The target was a GFA family protein from Hyphomonadaceae, with the sequence: MKTFTGGCQCGAVRYEVDGPLHFSAICHCPSCRKSAGAPMVGWVMFEQARLRCDRKGVTGFASSDGVMRSFCATCGTSLFFEADYLPGLVDITAESLDAPYPEVLPQAQIWTAHETESVKALAGMARFEALPPQS

The starting nanobody, numbered sequentially rather than by an antibody scheme, was: QVQLVESGGGLVQAGGSLRLSCAASGSLGNVVNMGWYRQAPGKERELVAAIILYIGLTYYADSVKGRFTISRDNAKNTVYLQMNSLKPEDTAVYYCAAVDHIGDKRYWGQGTQVTVSS

Backbone model:
């Protein structure tokens, strides 16, 4: 059994979670995109009972009936997704984890029917290892 | 649009078994969860069992663990609830439900009565 650690950008929220990891995916759905302000969001699914987090600095938004999206009240880092249709489970944003953990590499992309045009175009975009060079 | 049709309810003696079926039809591609809820007279509807379709994980309420089993037949888009060792407190109307993540919609069947006599 492995313990994963993570938290928000400002450090006010920290968490630990023990495996097993049930699913790891990149989600393209509109609700995830709007919630995180991002073209897609990586999620890692764990059991709620194995998550340890002092939620003092955590706030949330009930994005629909039975759904809670949790984020740091200070810096806004998206952290948790919990839903009554996923009883006993919690999705944790992959990018809020501390280390690159090999175990959290996405196993799938989900909701690609809602993939943005920006994401579809990624393979053809210019790539720079840092900022583009001055022309 | 999702339609759900339950069957298999009835009257049974305590200690007996029933198997409920829920046939789903319509636009199922966005359905992430199917499950069974129950509502006894004067009580709130409560979740009994669910299956998270894209990973196959199952959930059971503590009151039914070890006695009830949820399963599915993907070819028929049907979810089953095998109910063993039934008790009078299992008496309720049982509803099949499906959850569509994208539309934030919950679909309900018409319900099937389960009555457990002592």
């Amino acid at each position: 059994m492995k313990t994963f650690t993570g938290g928000c950008q400002c450090g006010a929220v920290r968490y630990e979670v023990d495996g097993p990891l049930h699913f790891s995916a990149i989600c393209h759905c509109p609700s995830c995109r709007k919630s995180a302000g991002a073209p897609m969001v990586g999620w890692v699914m764990f059991e709620q009972a194995r998550l340890r987090c002092d939620r003092k600095g955590v706030t949330g938004f009930a994005s629909s009936d039975g759904v809670m999206r949790s984020f740091c009240a200070t810096c806004g880092t998206s952290l948790f997704f919990e839903a009554d249709y996923l009883p006993g489970l919690v999705d944790i944003t992959a990018e809020s984890l501390d280390a690159p953990y090999p175990e959290v590499l996405p196993q799938a992309q989900i909701w690609t029917a809602h993939e943005t045009e920006s994401v579809k175009a990624l393979a053809g975009m210019a790539r720079f290892e840092a900022l583009p060079p001055q022309s | 649009q999702v339609q759900l049709v339950e069957s298999g309810g009835g009257l049974v003696q305590a200690g007996g078994s029933l198997r409920l079926s829920c046939a789903a039809s319509g636009s199922l591609g966005n359905v992430v969860n199917m499950g069974w809820y129950r509502q006894a007279p004067g009580k709130e509807r409560e979740l009994v069992a669910a299956i998270i379709l894209y990973i196959g994980l199952t959930y059971y309420a503590d009151s039914v663990k070890g006695r009830f089993t949820i399963s599915r037949d993907n070819a028929k888009n049907t979810v089953y609830l095998q109910m063993n060792s039934l008790k009078p407190e299992d008496t309720a109307v049982y509803y099949c439900a499906a959850v569509d993540h994208i539309g934030d919609k919950r679909y309900w069947g018409q319900g099937t009565q389960v009555t457990v006599s002592s």

All structures and outcomes described here were predicted by computation, and none was measured.

The first mutant was Gly29Ser/Asn33Thr, in CDR1. Gly29 grazed the target's Trp111, while Asn33 lay against target Tyr85 and hydrogen-bonded to its backbone. Predicted binding was stronger, and both replacements were kept. Ser29 made no lasting contact and Thr33 reproduced the interactions of asparagine, so the contacts did not explain the gain.

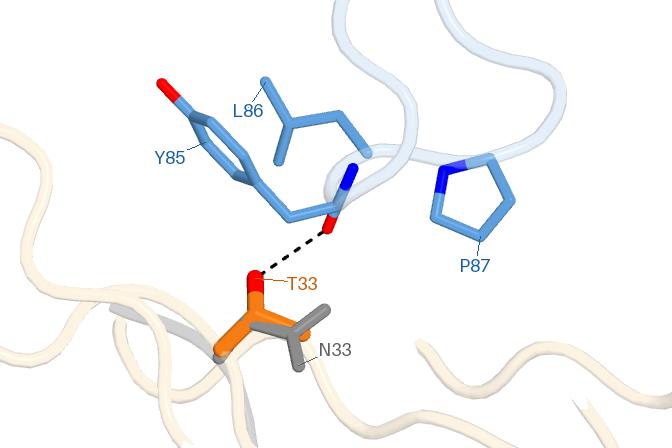
Asn33Thr beside target Tyr85, Leu86 and Pro87, with the old side chain in gray, the new in orange and the target in blue. Throughout, dashed lines are the polar contacts of just the one model drawn; a bond that most other predictions lack is treated as absent in the text.

In Ile55Leu/Leu57Val/Arg106Leu, the original Ile55 touched target Phe23, and Leu57 touched His22 and Leu89. Arg106, in CDR3, formed a salt bridge with target Asp84 and a hydrogen bond to the backbone of Asp65. This mutant was strongly disfavored by the calculation. It could not be placed reliably on the target, leaving no basis for blaming any one replacement.

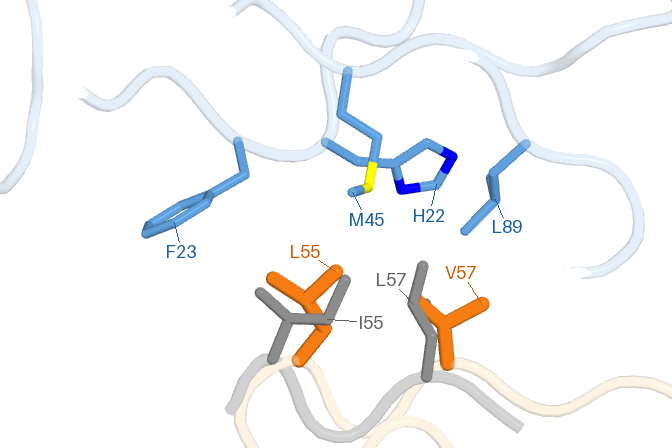
Ile55Leu and Leu57Val with target His22, Phe23, Met45 and Leu89.

Ile52Gly/Leu57His/Arg106His altered two of the same positions and removed the Ile52 side chain, which rested on target Leu86. Predicted affinity decreased sharply, and again the binding geometry was uncertain. Losing two aliphatic side chains from CDR2 may have deprived the target's leucines of hydrophobic partners, although the arginine was lost too.

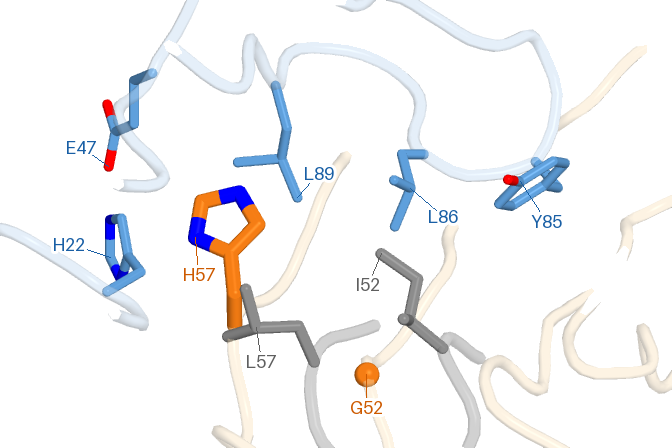
Leu57His and Ile52Gly with target His22, Glu47, Tyr85, Leu86 and Leu89.

Ile55Met/Tyr59Asp replaced the CDR2 residues that met target Phe23 and Pro87, respectively. The predicted effect was strongly negative. Met55 left Phe23 for target His22 and Met45, and Asp59 stayed on Pro87. CDR3 contacts shifted, and the framework residue Leu47 lost its hold on Pro87. A carboxylate was probably a poor cover for the proline ring, but the methionine may have shared responsibility.

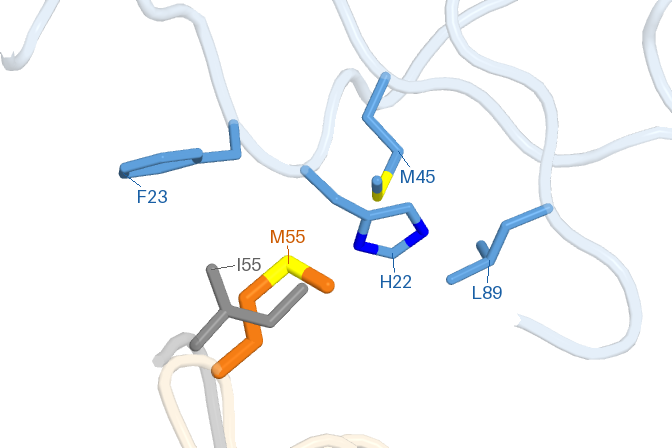
Ile55Met with target His22, Phe23, Met45 and Leu89.

Next came Asn30Arg/Ile52Leu/Tyr59Leu, at positions that touched target Trp111, Leu86 and Pro87, respectively. It was expected to be a much weaker binder. Yet all of those contacts survived, Leu52 also reached target Met45, and both new leucines reached Leu89. The contacts offered no explanation, and broader hydrophobic coverage was evidently no guarantee of improvement.

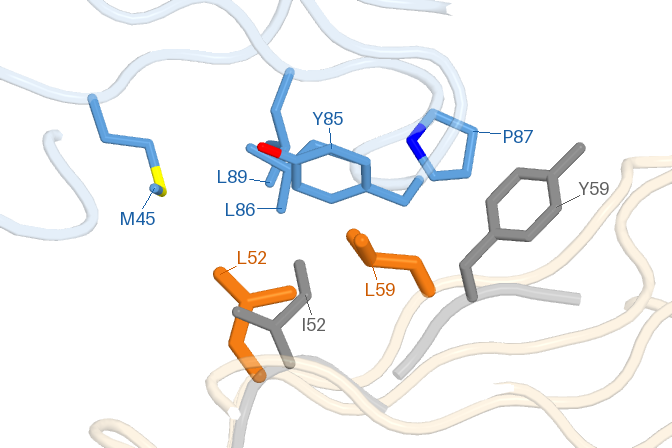
Ile52Leu and Tyr59Leu with target Met45, Tyr85, Leu86, Pro87 and Leu89.

Thr33Ser/Leu57Ile/His101Phe involved all three CDRs. Thr33 held the backbone of target Tyr85, Leu57 met His22 and Leu89, and His101 hydrogen-bonded to Tyr85 while touching Trp111. Predicted binding was essentially unchanged, and the mutant was not adopted. Ser33 preserved the backbone bond, Ile57 retained only His22, and Phe101 lay against target Cys29 and Trp111. Since phenylalanine cannot form histidine's hydrogen bond, that bond appeared dispensable.

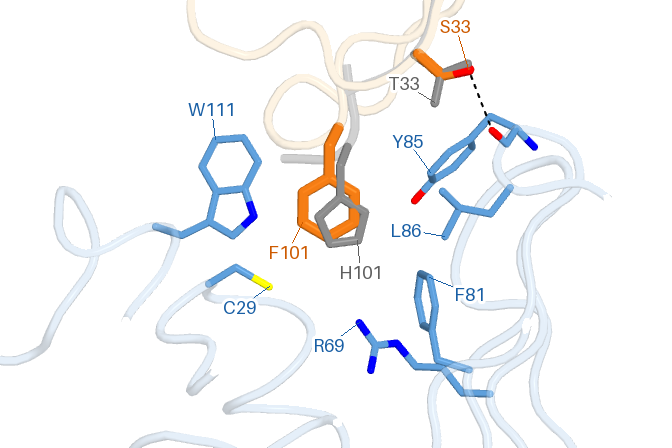
His101Phe and Thr33Ser with target Cys29, Arg69, Phe81, Tyr85, Leu86 and Trp111.

Thr33Trp/Tyr59Trp/Arg106Val placed large rings at the sites facing target Tyr85 and Pro87, and shortened the side chain that reached Asp65 and Asp84. Predicted affinity fell steeply. Both tryptophans kept the earlier contacts, with Trp33 adding target Leu86, but Val106 had no regular partner. The binder's Val32 also came away from Tyr85, and its Ile102 from His114. Either the added bulk or a nonpolar residue beside the aspartates could have been responsible.

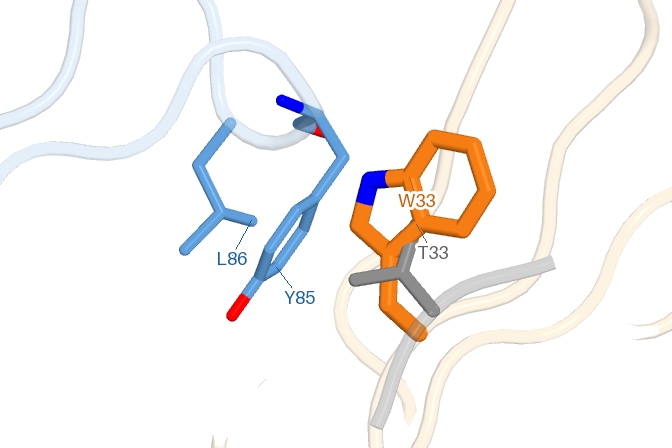
Thr33Trp with target Tyr85 and Leu86.

In Tyr54Lys/Ile102Met, the outgoing tyrosine lay against target Phe23, and the isoleucine against Cys29, Trp111 and His114. The calculation disfavored this pair. Lys54 only brushed Phe23, and Met102 retained Trp111 alone. Flexible chains probably covered these surfaces less well than an aromatic ring and a branched side chain, although the two effects could not be separated.

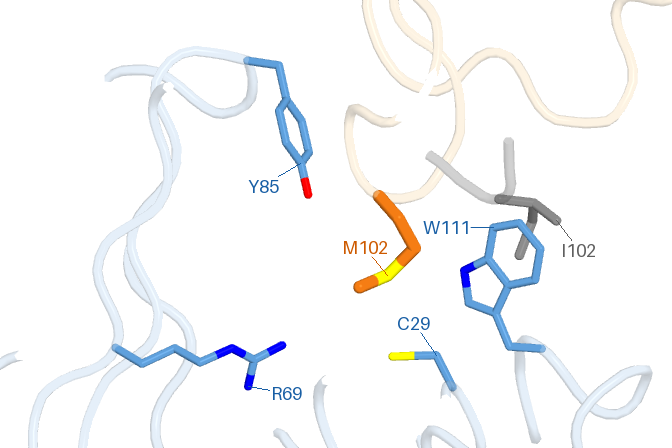
Ile102Met with target Cys29, Arg69, Tyr85 and Trp111, the old binder superimposed on the new pose.

Leu53Ile/Tyr59Lys/Asp100Glu combined two positions lacking consistent target contacts with the tyrosine over target Pro87. Predicted affinity increased, and this became the best design so far. Lys59 kept Pro87, added Leu89 and formed a salt bridge with target Glu47. Ile53 remained uninvolved, Glu100 skimmed Tyr85, and the binder's Ile102 moved from Trp111 and His114 toward target Ser31. Lysine was the likeliest contributor, though it was not tested alone. Its hydrocarbon stem could cover the nonpolar residues while its charge met the glutamate, a combination that aspartate, leucine and tryptophan could not offer.

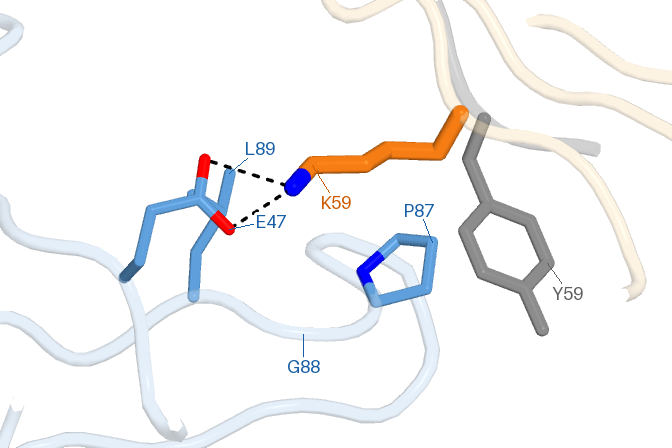
Tyr59Lys with target Glu47, Pro87, Gly88 and Leu89.

Arg106Leu was then made alone, removing the side chain bonded to target Asp84 and the Asp65 backbone. Predicted binding was much weaker. Leu106 found no stable partner, and the binder's Ile102 lost its contact with target Ser31 and its backbone hydrogen bonds to Ser64 and Tyr85. A hydrophobic side chain seemed poorly suited to this polar site, and may have unsettled the rest of CDR3.

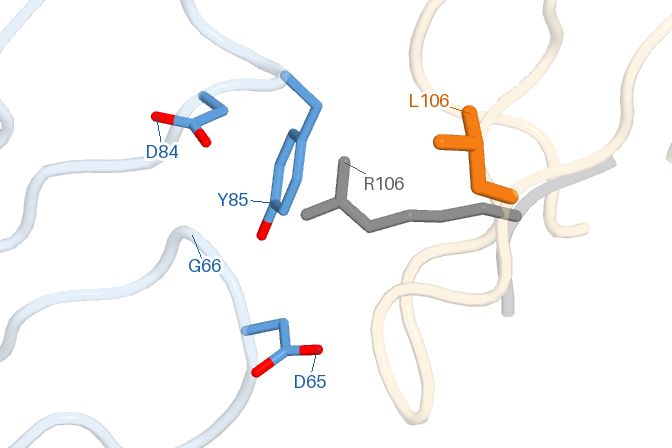
Arg106Leu with target Asp65, Gly66, Asp84 and Tyr85.

His101Pro replaced a histidine that by now touched target Cys29 and Trp111 and hydrogen-bonded to the latter. The predicted effect was positive, and the proline was carried forward. Pro101 settled against target Tyr85, while the neighboring Ile102 regained Trp111 and gave up Ser31 and its backbone bonds to Ser64 and Tyr85. Proline may have restrained CDR3 in a suitable shape while presenting a nonpolar ring to the tyrosine.

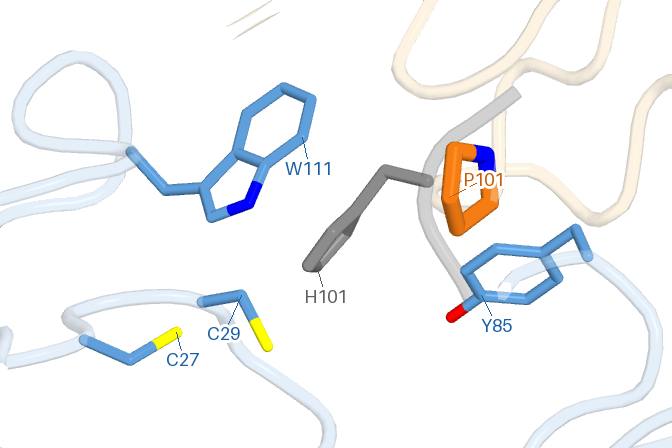
His101Pro with target Cys27, Cys29, Tyr85 and Trp111.

Ala50Gly/Arg106Asn removed a methyl group in marginal contact with target Pro87, along with the arginine engaging Asp65 and Asp84. This mutant was expected to be a weaker binder. Neither new residue contacted the target consistently. Asparagine may have been too short for the site, or glycine may have loosened the base of CDR2.

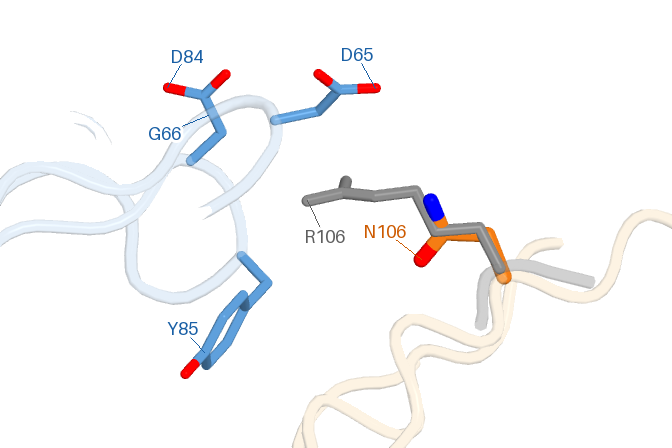
Arg106Asn with target Asp65, Gly66, Asp84 and Tyr85.

Asn30Arg, on its own, changed a CDR1 residue lying against target Trp111. The calculation was indifferent to it, and asparagine was retained. Arg30 kept the tryptophan contact, while the binder's Val32 lost its own. This tolerance suggested that the earlier failure of Asn30Arg/Ile52Leu/Tyr59Leu arose in CDR2.

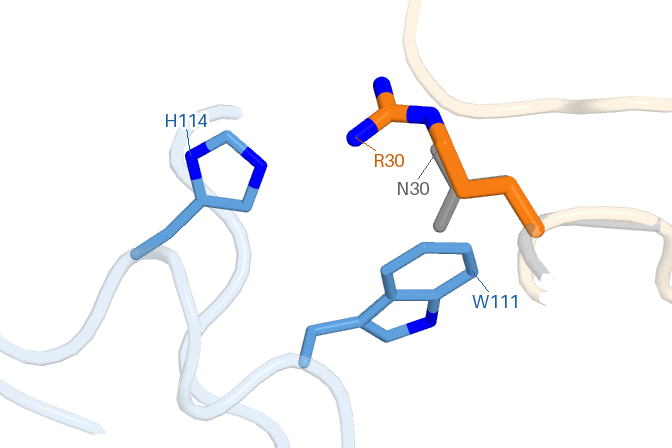
Asn30Arg with target Trp111 and His114.

In Ile52Leu/Pro101Ser, the isoleucine had been touching target Leu86 and Leu89, and the proline Tyr85. Predicted affinity decreased greatly. Leu52 kept both leucine contacts and added target Met45, whereas Ser101 left Tyr85 and hydrogen-bonded to Trp111. That bond may have been poor compensation for the proline's rigidity and packing, though this mutant alone could not exclude an effect of Leu52.

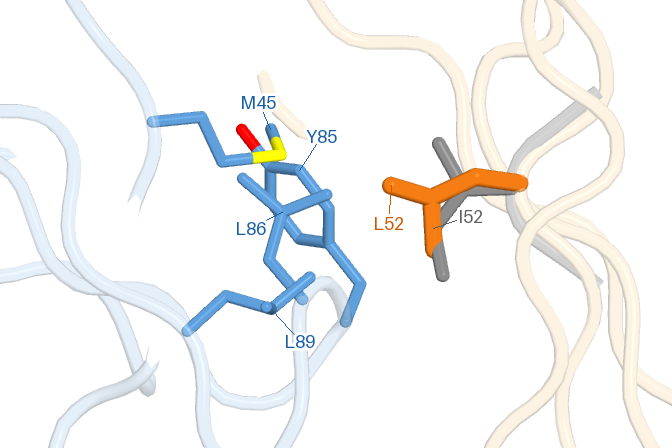
Ile52Leu with target Met45, Tyr85, Leu86 and Leu89.

Val32Ala/Ile52Leu paired the same CDR2 replacement with the trimming of a valine that touched target Tyr85 and Trp111. Predicted binding stayed about level, and the pair was not kept. Ala32 held only Tyr85, the binder's Pro101 picked up Trp111, and Leu52 again reached Met45. Unless alanine masked a penalty, leucine was acceptable at position 52, which pointed to Pro101Ser and Tyr59Leu as the likelier causes of the earlier losses.

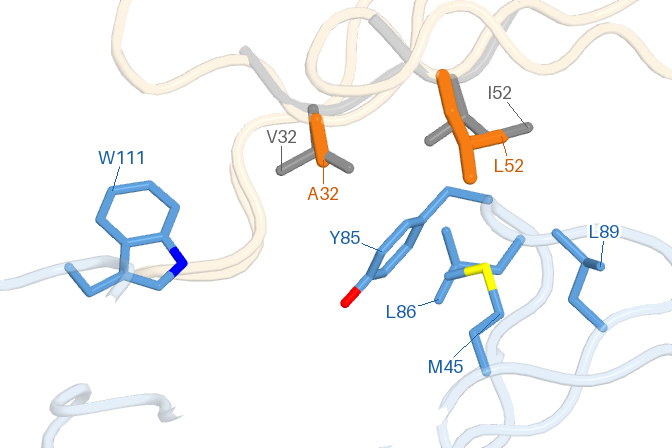
Ile52Leu and Val32Ala with target Met45, Tyr85, Leu86, Leu89 and Trp111.

Arg106Glu reversed the charge of the residue paired with target Asp84 and the Asp65 backbone. The predicted effect was neutral, and arginine remained. Glu106 made no persistent contact, while the binder's Asp104 gained a hydrogen bond to target Ser64. The salt bridge was therefore not essential in this design. A long, charged side chain may have sufficed by staying solvated, but the contacts did not explain the contrast with leucine, which was tested before Pro101 was introduced.

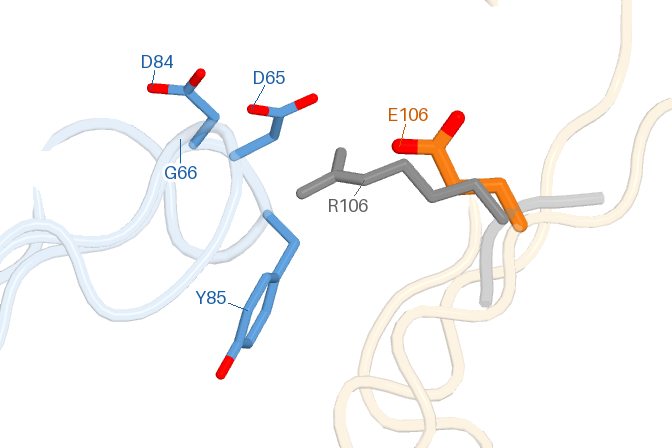
Arg106Glu with target Asp65, Gly66, Asp84 and Tyr85.

The best design overall carried Gly29Ser/Asn33Thr/Leu53Ile/Tyr59Lys/Asp100Glu/His101Pro. It had a confidently modelled interface and was predicted to bind far more strongly than the starting nanobody. Its sequence was: QVQLVESGGGLVQAGGSLRLSCAASGSLSNVVTMGWYRQAPGKERELVAAIIIYIGLTKYADSVKGRFTISRDNAKNTVYLQMNSLKPEDTAVYYCAAVEPIGDKRYWGQGTQVTVSS

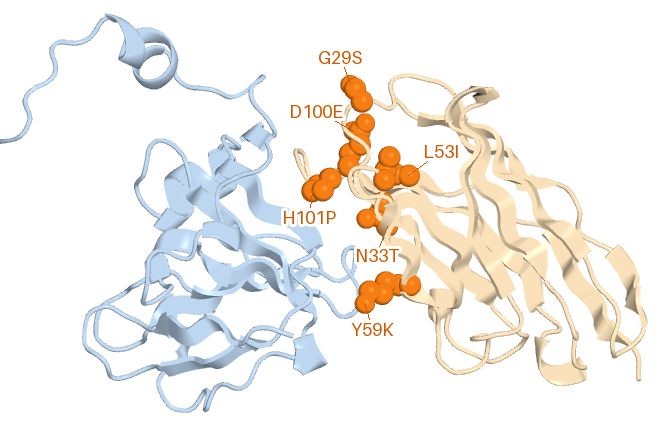
The final complex, with the target in pale blue, the binder in pale orange and side chains differing from the start as orange spheres.

Taken together, the predictions favored a binder that enclosed the target loop from Tyr85 to Leu89 with modestly sized side chains. Around Tyr85, these were a small hydrogen-bonding residue at binder position 33, valines at 32 and 99, and proline at 101, the only replacement shown to help on its own. Target Leu86, Leu89, His22 and Phe23 were covered by aliphatic residues at binder positions 52, 55 and 57 and an aromatic ring at 54, while the binder's Ile102 served Cys29, Trp111 and His114. At the polar edges, the calculation favored designs with lysine at 59, spanning target Pro87 and Glu47, and a long, charged residue at 106 near Asp84. The clearest thing to avoid was leucine at 106. Evidence from combined replacements also argued against serine at 101, acidic or purely hydrophobic residues at 59, a bulky ring at 33, glycine at 52, and flexible chains at 54 and 102.